# Antibody recognition of an arginine-bearing loop in a DUF1874 protein

An arginine dominates the site examined here on the target, a DUF1874 domain-containing protein. It projects from a loop, offering both a positive charge and a long side chain to pack against, near an alanine-rich helix. The binder is an antibody Fv, numbered sequentially along each chain. Every structure and binding outcome below comes from computational prediction, not measurement.

Target: MRVANAFSLGMLESLTSTIKVKEVTLEEARGLVKAGFESIVGHANTAAVFSEQLGVEVVMNRISFSLAKGDQMLVGQYKGPRLPEGATCLPEGSSIAWCTLTVV

Starting design: VH: QVQLQESGPGLVKPSETLSLTCTVSGGSVSGQLWSWIRQPPGKGLEWIGYIFTPRLKSYNPSLKSRVTISVDTAKNQFSLNLNSVTAADTAVYYCARVGDESSSSSYSPYAMDVWGQGTPVTVSS VL: DIVMTQSPLSLPVTPGEPASMSCRSSQSLVDYEGDNLLDWYLQKPGQSPQLLIYLASDRASGVSDRFSGSGSGTNFTLKISRVEAEDVGVYYCMQSSGTTYTFGPGTKVDIK

Predicted structure:
């Protein structure tokens, strides 16, 4: 399973795909990452915020990857003012919506 | 404008710990990626590691067992400790800022866009 | 570990003529957004390195348009359209893919 801060069509192995998106709570997200994951978070401030929220180390990791059928991704969508350059925790008045994305 | 200056002892005995400090001026040490690089005499550049927070840092695998990079926000500095040095650790040591696209203040994401002057370190008895 | 190689290691040049050098990586440096995570640095004699090119082809602020970067995946090129005397130094490529960074061995550019 992978942890990301966004989804894009470029992540799909095939553009002819079916995607199941399911919103999850923070506690559910924390449970999912305990089984192990690969970070694909590309920004240091986002990785630091995700580490704080999920209670595990989320590294900054900019790699090439693709999602094939059966793959799952945990996506954290930040909602609020743009993260400040130096942010290491979730700013007051902002939130993260967590969801799983599964290629079926 | 951010400026970086390395400081520390120029001579270190074998088996001891090399300790260097980079002082940041014209900006905050908090909220930026910081890197250490070294260059042995007559040789190429070798990346040592970077730090963003104590929980978000990365080291060159060949040095990882001996390296610690840390940040001191009160002094606006970041530092390098390299344990158990040998003559092979003789080099000029540079500190650098790593650009981050999220800041929009950088035109050079993930690149080392500001460098210190470098400080020579000799490991010798 | 990603291995970086540069060719040639020594490049004698004549002022006013073009110059070209290459950098190769053992793995693709393209991230999931299509960016090539490859930079070029120049270290002039007696100076700290300075950034020339980032993301394979983007010039850093204040860098002459005589410098251009190109390539993708595992094969990258730096070109100088017309060499000037102040272009002498060692040119390093660096990859920033994954979690660790790696410099190439450098191309030393000298006047013939």
């Amino acid at each position: 399973m992978r942890v990301a801060n966004a989804f894009s069509l470029g992540m799909l192995e095939s553009l002819t795909s079916t995607i199941k998106v399911k919103e999850v709570t923070l506690e559910e997200a924390r449970g999912l990452v305990k089984a192990g994951f690969e970070s694909i978070v590309g920004h240091a401030n986002t990785a630091a915020v995700f580490s704080e929220q999920l209670g595990v180390e989320v590294v900054m990791n900019r790699i090439s990857f693709s999602l094939a059928k059966g793959d799952q991704m945990l996506v954290g969508q930040y909602k609020g003012p743009r993260l400040p350059e130096g942010a290491t925790c979730l700013p007051e008045g902002s939130s993260i919506a967590w969801c799983t994305l599964t290629v079926v | 404008q951010v400026q970086l200056q390395e400081s520390g002892p120029g001579l270190v005995k074998p088996s001891e710990t090399l300790s260097l400090t980079c002082t940041v001026s014209g900006g905050s040490v908090s909220g930026q990626l910081w890197s250490w690089i070294r260059q042995p005499p007559g040789k190429g550049l070798e990346w040592i590691g970077y730090i963003f927070t104590p929980r978000l840092k990365s080291y060159n695998p060949s040095l990882k067992s001996r390296v610690t990079i840390s940040v001191d926000t009160a002094k606006n500095q970041f530092s390098l400790n390299l344990n158990s040095v040998t003559a092979a650790d003789t080099a000029v040591y540079y500190c650098a800022r790593v650009g981050d696209e999220s800041s929009s203040s950088s035109y050079s994401p993930y690149a080392m866009d500001v460098w210190g002057q470098g400080t020579p370190v000799t490991v010798s008895s | 570990d990603i291995v970086m190689t540069q060719s040639p290691l020594s490049l004698p040049v004549t002022p006013g003529e073009p110059a070209s050098m290459s950098c190769r990586s053992s793995q693709s440096l393209v991230d999931y957004e299509g960016d090539n995570l490859l930079d070029w640095y120049l270290q002039k004699p007696g100076q700290s390195p300075q950034l020339l090119i980032y993301l394979a082809s983007d010039r850093a602020s204040g860098v002459s348009d005589r410098f251009s970067g190109s390539g993708s995946g595992t094969n990258f090129t730096l070109k100088i359209s017309r060499v000037e005397a102040e272009d002498v130094g060692v040119y390093y490529c660096m990859q920033s893919s994954g979690t660790t960074y790696t410099f190439g061995p450098g191309t030393k550019v000298d006047i013939k």

In the starting model, light Asp31, Glu33 and Asp35 form salt bridges with this arginine, target Arg62, while heavy Phe52 and Leu56 cover the helix. Each variant is built from the running best and compared with it.

## The loop and the adjoining helix

The first variant combines heavy Ser102Glu and Tyr110Gly in CDR-H3 with light Tyr32Trp in CDR-L1. Heavy Ser102 hydrogen-bonds to target Asn45, and heavy Tyr110 lies against target Met60 and Arg62 while bonding to the Gly42 backbone. Light Tyr32 contacts target Met11 and Phe65 and pairs backbones with Ile63. Predicted affinity is about unchanged, and the starting design stays. Heavy Glu102 only grazes target Arg82 and heavy Gly110 loses contact, whereas light Trp32 adds a bond to the target Ile40 backbone. Gains and losses may cancel.

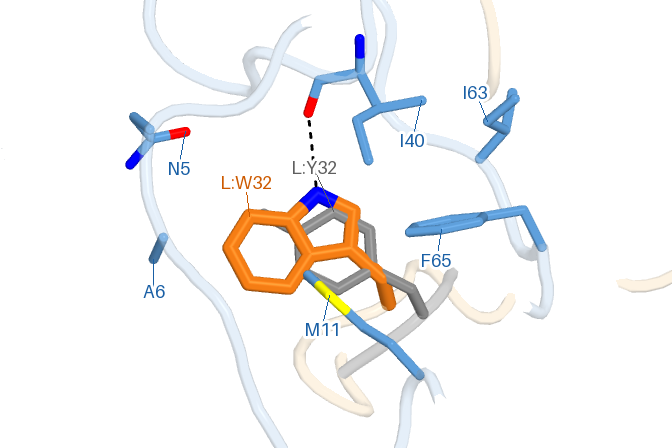
Light Tyr32Trp near target Met11, Ile40 and Phe65, with the old side chain gray, the new one orange and target residues blue. Here and below, any dashes link polar atoms that lie close in one sampled model; some don't hold up in repeat predictions, and the text doesn't count them.

The next variant carries heavy Leu33Gln, Phe52Tyr and Asp100Leu, one in each heavy CDR. Leu33 touches target Ala44 and Met60, Phe52 covers target Ala44, Asn45 and Ala48, and Asp100 brushes target His43, Ala44 and Asn45. The combination is predicted to bind worse and is dropped. No reliable model of the complex emerges, so a penalty for placing polar groups against the helix is only a conjecture.

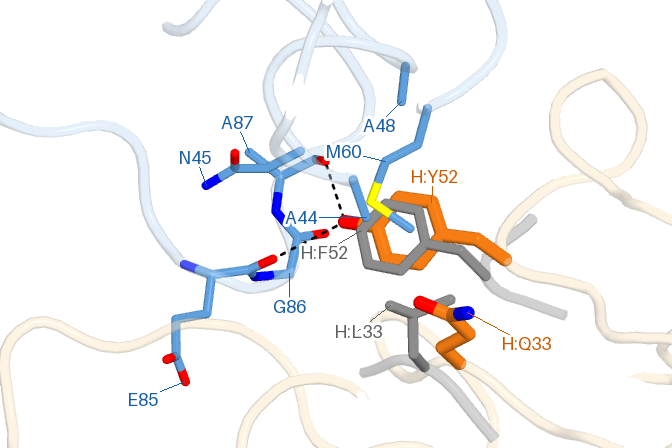
Heavy Phe52Tyr and Leu33Gln with target Ala44, Asn45, Ala48 and Met60.

Heavy Asp100Ile alone replaces that same CDR-H3 aspartate at the edge of target His43 to Asn45. Predicted affinity rises sharply, making this the running best. The isoleucine rests against target Glu85, while heavy Phe52 gains target Thr88 and heavy Tyr110 gains target His43. Removing a carboxylate near a glutamate plausibly relieves repulsion. Leucine removes it too, but its companion mutations may mask any benefit.

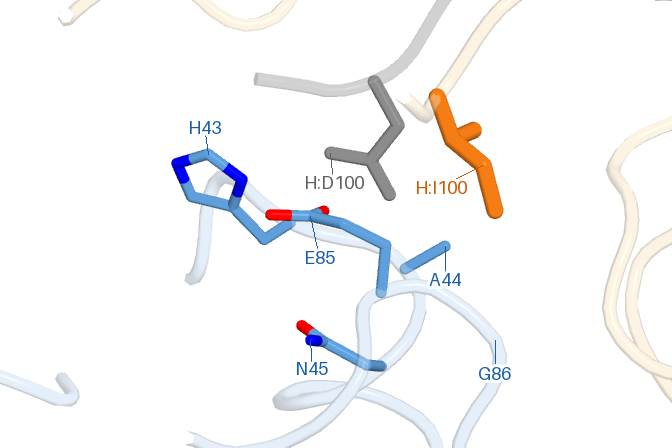
Heavy Asp100Ile with target His43, Ala44, Asn45 and Glu85.

## The light-chain edge

Light Ser97Tyr enlarges a CDR-L3 residue that scarcely reaches target Arg62. The mutation is predicted to boost binding and is carried forward. The tyrosine lies along target Ile63 and Ser64 and hydrogen-bonds to the Ser64 backbone. This added reach apparently outweighs a lost backbone bond between light Val30 and target Ser64.

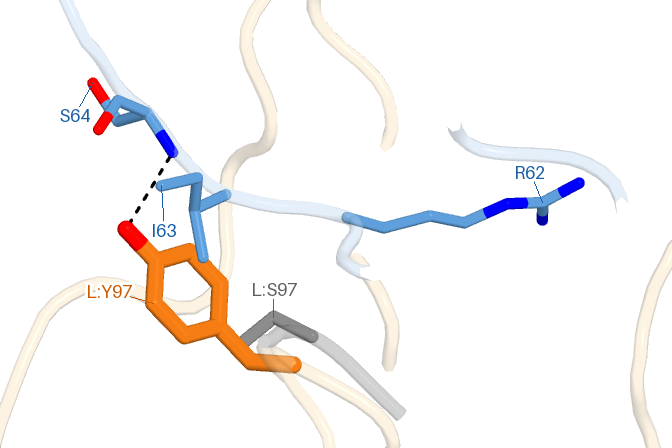
Light Ser97Tyr beside target Arg62, Ile63 and Ser64.

Light Tyr32Trp now appears alone, changing the ring that meets target Met11 and Phe65. Predicted affinity falls, so tyrosine stays. Tryptophan keeps the same partners, and light Asp31 gains a salt bridge to target Arg62, so the contacts do not explain the decline.

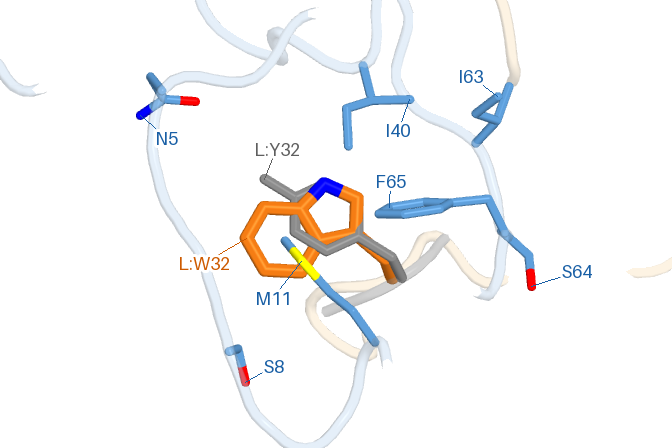
Light Tyr32Trp with target Met11, Ile63 and Phe65.

The same light Tyr32Trp, facing target Met11 and Phe65, is then joined by heavy Ile100Asp and Ser103Thr, at positions that now lack stable target contacts. This variant is predicted to bind worse and is set aside. Despite new polar contacts elsewhere, heavy Tyr110 loses target His43 and a bond to the Ala44 backbone. The restored aspartate may disturb CDR-H3, although the tryptophan alone is already unfavorable.

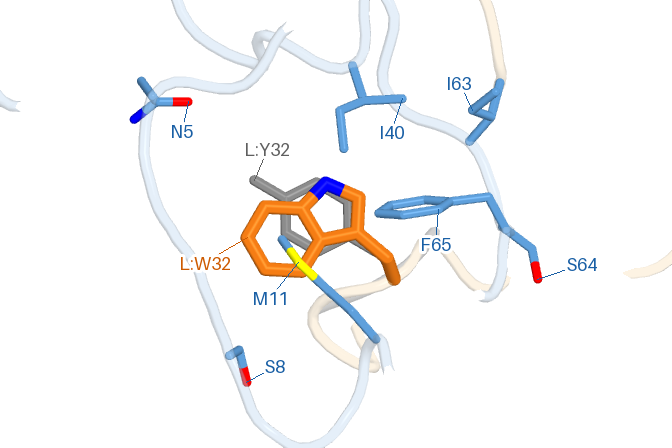
Light Tyr32Trp amid target Ser8, Met11, Ile63 and Phe65.

## CDR-H3 and the interface periphery

Heavy Asp113Tyr alters a residue near the base of CDR-H3 with no lasting target contact. It is predicted to diminish binding and is not kept. The tyrosine finds no target partner either, which suggests an indirect effect, perhaps on loop shape.

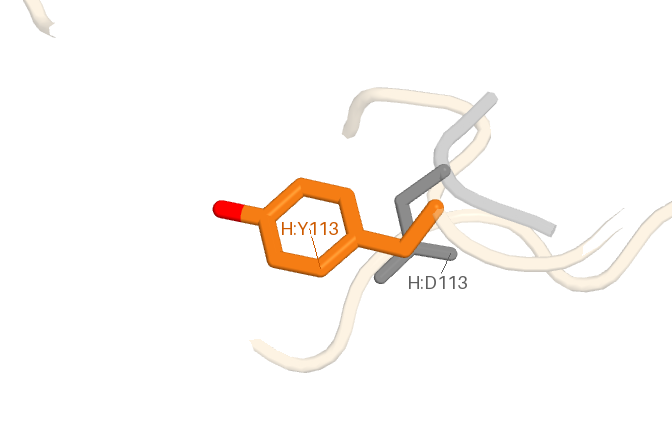
Heavy Asp113Tyr, with no target residue close enough to draw.

Heavy Tyr110Val replaces a residue that contacts target His43, Met60 and Arg62 and bonds to the Ala44 backbone. Predicted affinity falls, leaving the running best in place. Valine merely skims target Arg62. Neighboring loop residues pick up contacts, but these apparently cannot replace the ring in this setting.

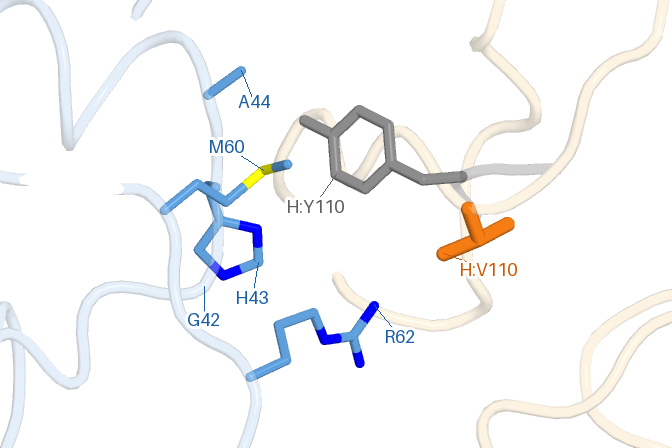
Heavy Tyr110Val with target His43, Ala44, Met60 and Arg62.

Light Tyr32Trp next accompanies light Asp35Asn in CDR-L1 and Asp58Asn in CDR-L2. The tyrosine touches target Met11 and Phe65, while neither aspartate holds a steady contact at this stage. The variant is predicted to bind better and becomes the running best. Tryptophan retains the tyrosine's contacts, neither asparagine engages the target, and heavy Ser108 gains a hydrogen bond to target Glu85. Since tryptophan alone is unfavorable, reduced negative charge may contribute, but no single mutation can be credited.

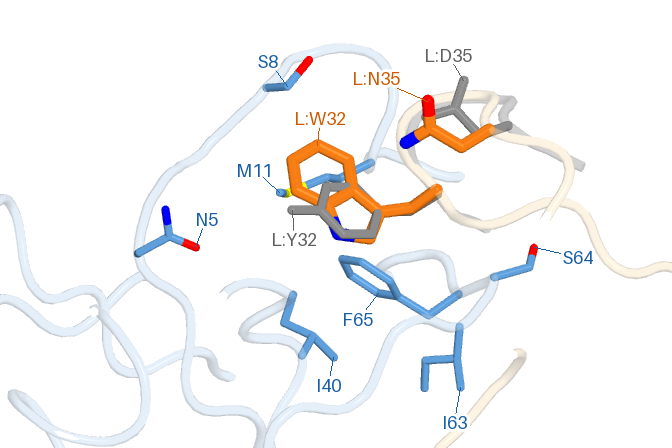
Light Tyr32Trp and Asp35Asn with target Met11, Ile63 and Phe65.

## The surroundings of target Arg62

Heavy Ser108Val changes the serine that bonds to target Glu85 and, through its backbone, to target Arg62. Predicted affinity falls, and serine is retained. Valine makes neither bond, and heavy Tyr107 comes away from target His43 and Arg62. A small polar residue seems to help position this stretch of CDR-H3.

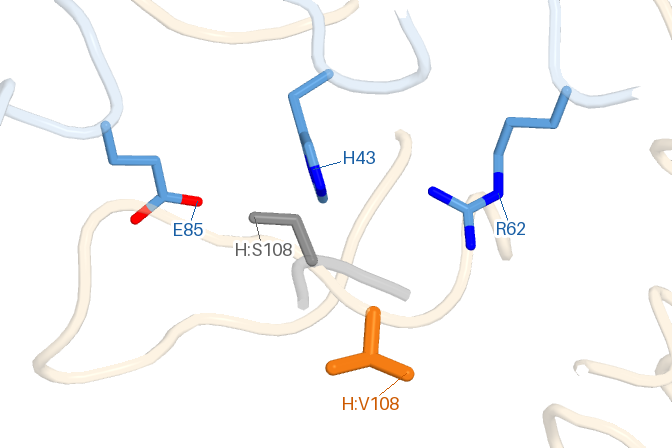
Heavy Ser108Val near target His43, Arg62 and Glu85.

Light Asp31Asn neutralizes a side chain lying against target Arg62 and Ile63. Predicted binding holds roughly level, and the mutation is not adopted. Asparagine keeps only target Ile63, heavy Tyr107 disengages, and heavy Tyr50 gains target Met60. The charge here appears dispensable.

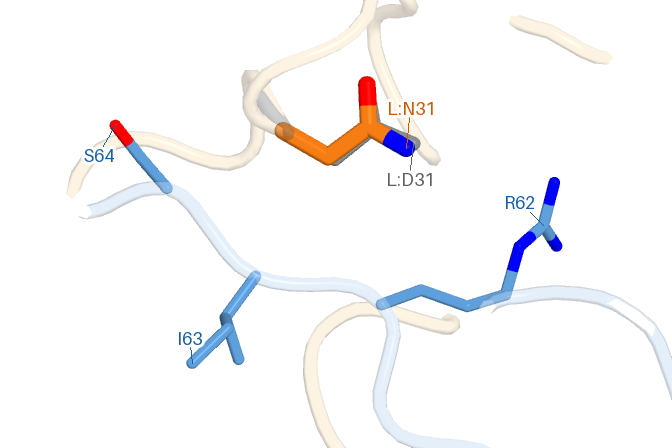
Light Asp31Asn beside target Arg62, Ile63 and Ser64.

Another variant joins light Asp31Asn to heavy Ser108Gly and Tyr110Gly. All three original residues contact target Arg62, with the serine also reaching target Glu85 and the tyrosine target His43, Ala44 and Met60. Together the mutations are predicted to diminish binding and are discarded. The glycines retain almost no contact, so lost packing and a more flexible loop are likely causes.

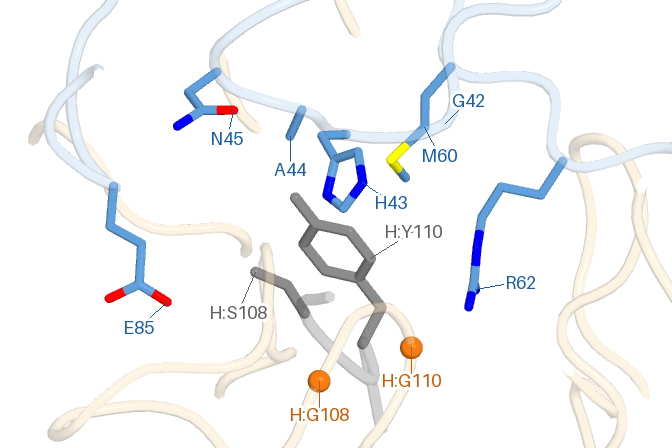
Heavy Tyr110Gly and Ser108Gly with target His43, Met60, Arg62 and Glu85.

Heavy Ser105Asn and Ser106Asn arrive with light Asp31His. Of the serines, only Ser106 brushes the target, at His43, while the aspartate meets target Arg62 and Ile63. The result is predicted to bind worse and is not retained. Histidine preserves both contacts and the asparagines add little, but heavy Tyr107 loses target His43 and Arg62. That loss also accompanies the neutral light Asp31Asn variant, so it is an incomplete explanation.

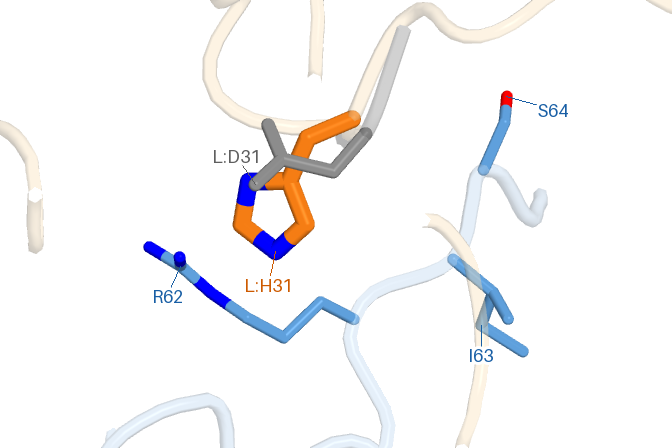
Light Asp31His with target Arg62, Ile63 and Ser64.

Heavy Ser104Glu, Tyr107Pro and Tyr110Gly change one uncontacted serine and two tyrosines that both touch target His43 and Arg62. Predicted affinity falls, and the running best stands. None of the new residues holds a contact, and heavy Ser108 loses both its bonds. Salt bridges from light Asp31 and Glu33 to target Arg62 appear but seemingly do not compensate.

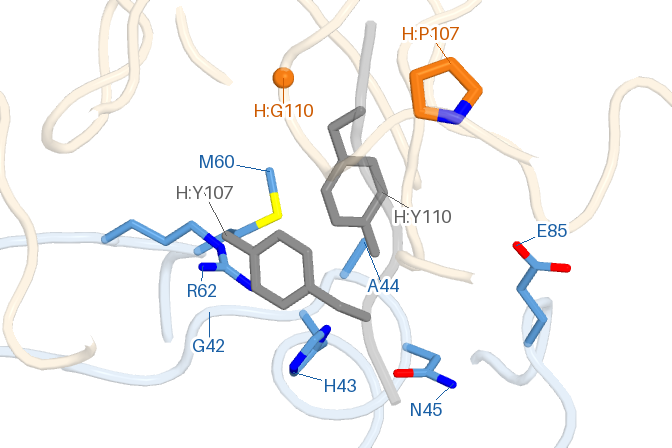
Heavy Tyr110Gly and Tyr107Pro with target His43, Ala44, Met60 and Arg62.

## The alanine face of the helix

Heavy Leu56Tyr alters the CDR-H2 residue resting on target Ala44, Ala47 and Ala48. This variant is predicted to bind far worse, and leucine stays. Tyrosine gives up target Ala48 and extends to Val59 and Met60, bonding to the latter's backbone, while heavy Ser108 loses its bond to target Glu85. The larger ring probably fits the shallow alanine surface poorly and shifts the heavy chain.

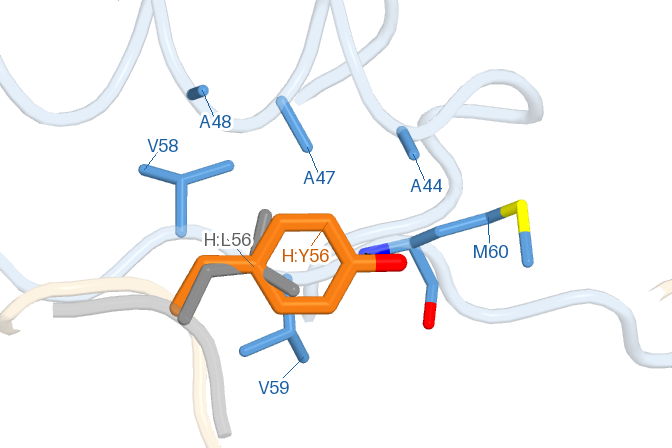
Heavy Leu56Tyr with target Ala44, Ala47, Ala48, Val59 and Met60.

## The interface as a whole

The overall best design carries heavy Asp100Ile and light Tyr32Trp, Asp35Asn, Asp58Asn and Ser97Tyr. It is predicted to bind far better than the start, with a confidently modelled interface.

Final design: VH: QVQLQESGPGLVKPSETLSLTCTVSGGSVSGQLWSWIRQPPGKGLEWIGYIFTPRLKSYNPSLKSRVTISVDTAKNQFSLNLNSVTAADTAVYYCARVGIESSSSSYSPYAMDVWGQGTPVTVSS VL: DIVMTQSPLSLPVTPGEPASMSCRSSQSLVDWEGNNLLDWYLQKPGQSPQLLIYLASNRASGVSDRFSGSGSGTNFTLKISRVEAEDVGVYYCMQSYGTTYTFGPGTKVDIK

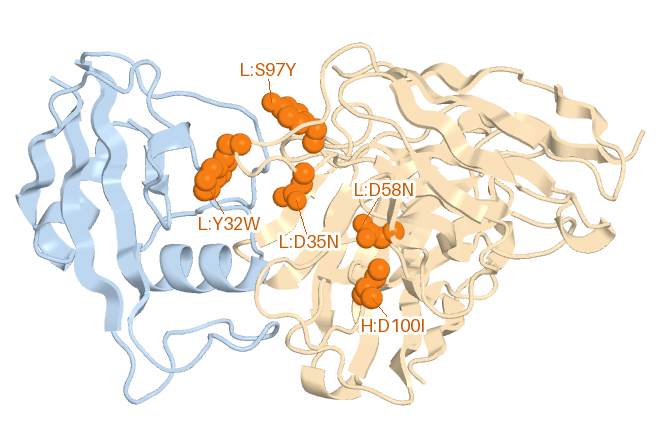
The final complex, with the target pale blue, the binder pale orange and side chains that differ from the start as orange spheres.

The predictions favor enclosing target Arg62 and His43 with aromatic heavy Tyr107 and Tyr110, while small, polar heavy Ser108 links target Arg62 to Glu85. Over the helix they favor leucine at heavy 56, alongside heavy Phe52, and at heavy 100 they prefer isoleucine to aspartate. On the light chain, tyrosine at 97 reaches the target Ser64 backbone and an aromatic residue at 32 covers target Met11 and Phe65, with tryptophan favored only alongside light Asn35 and Asn58. They argue against a bulky ring at heavy 56, valine at heavy 108 or 110, tyrosine at heavy 113, and trading CDR-H3 packing for salt bridges to the arginine.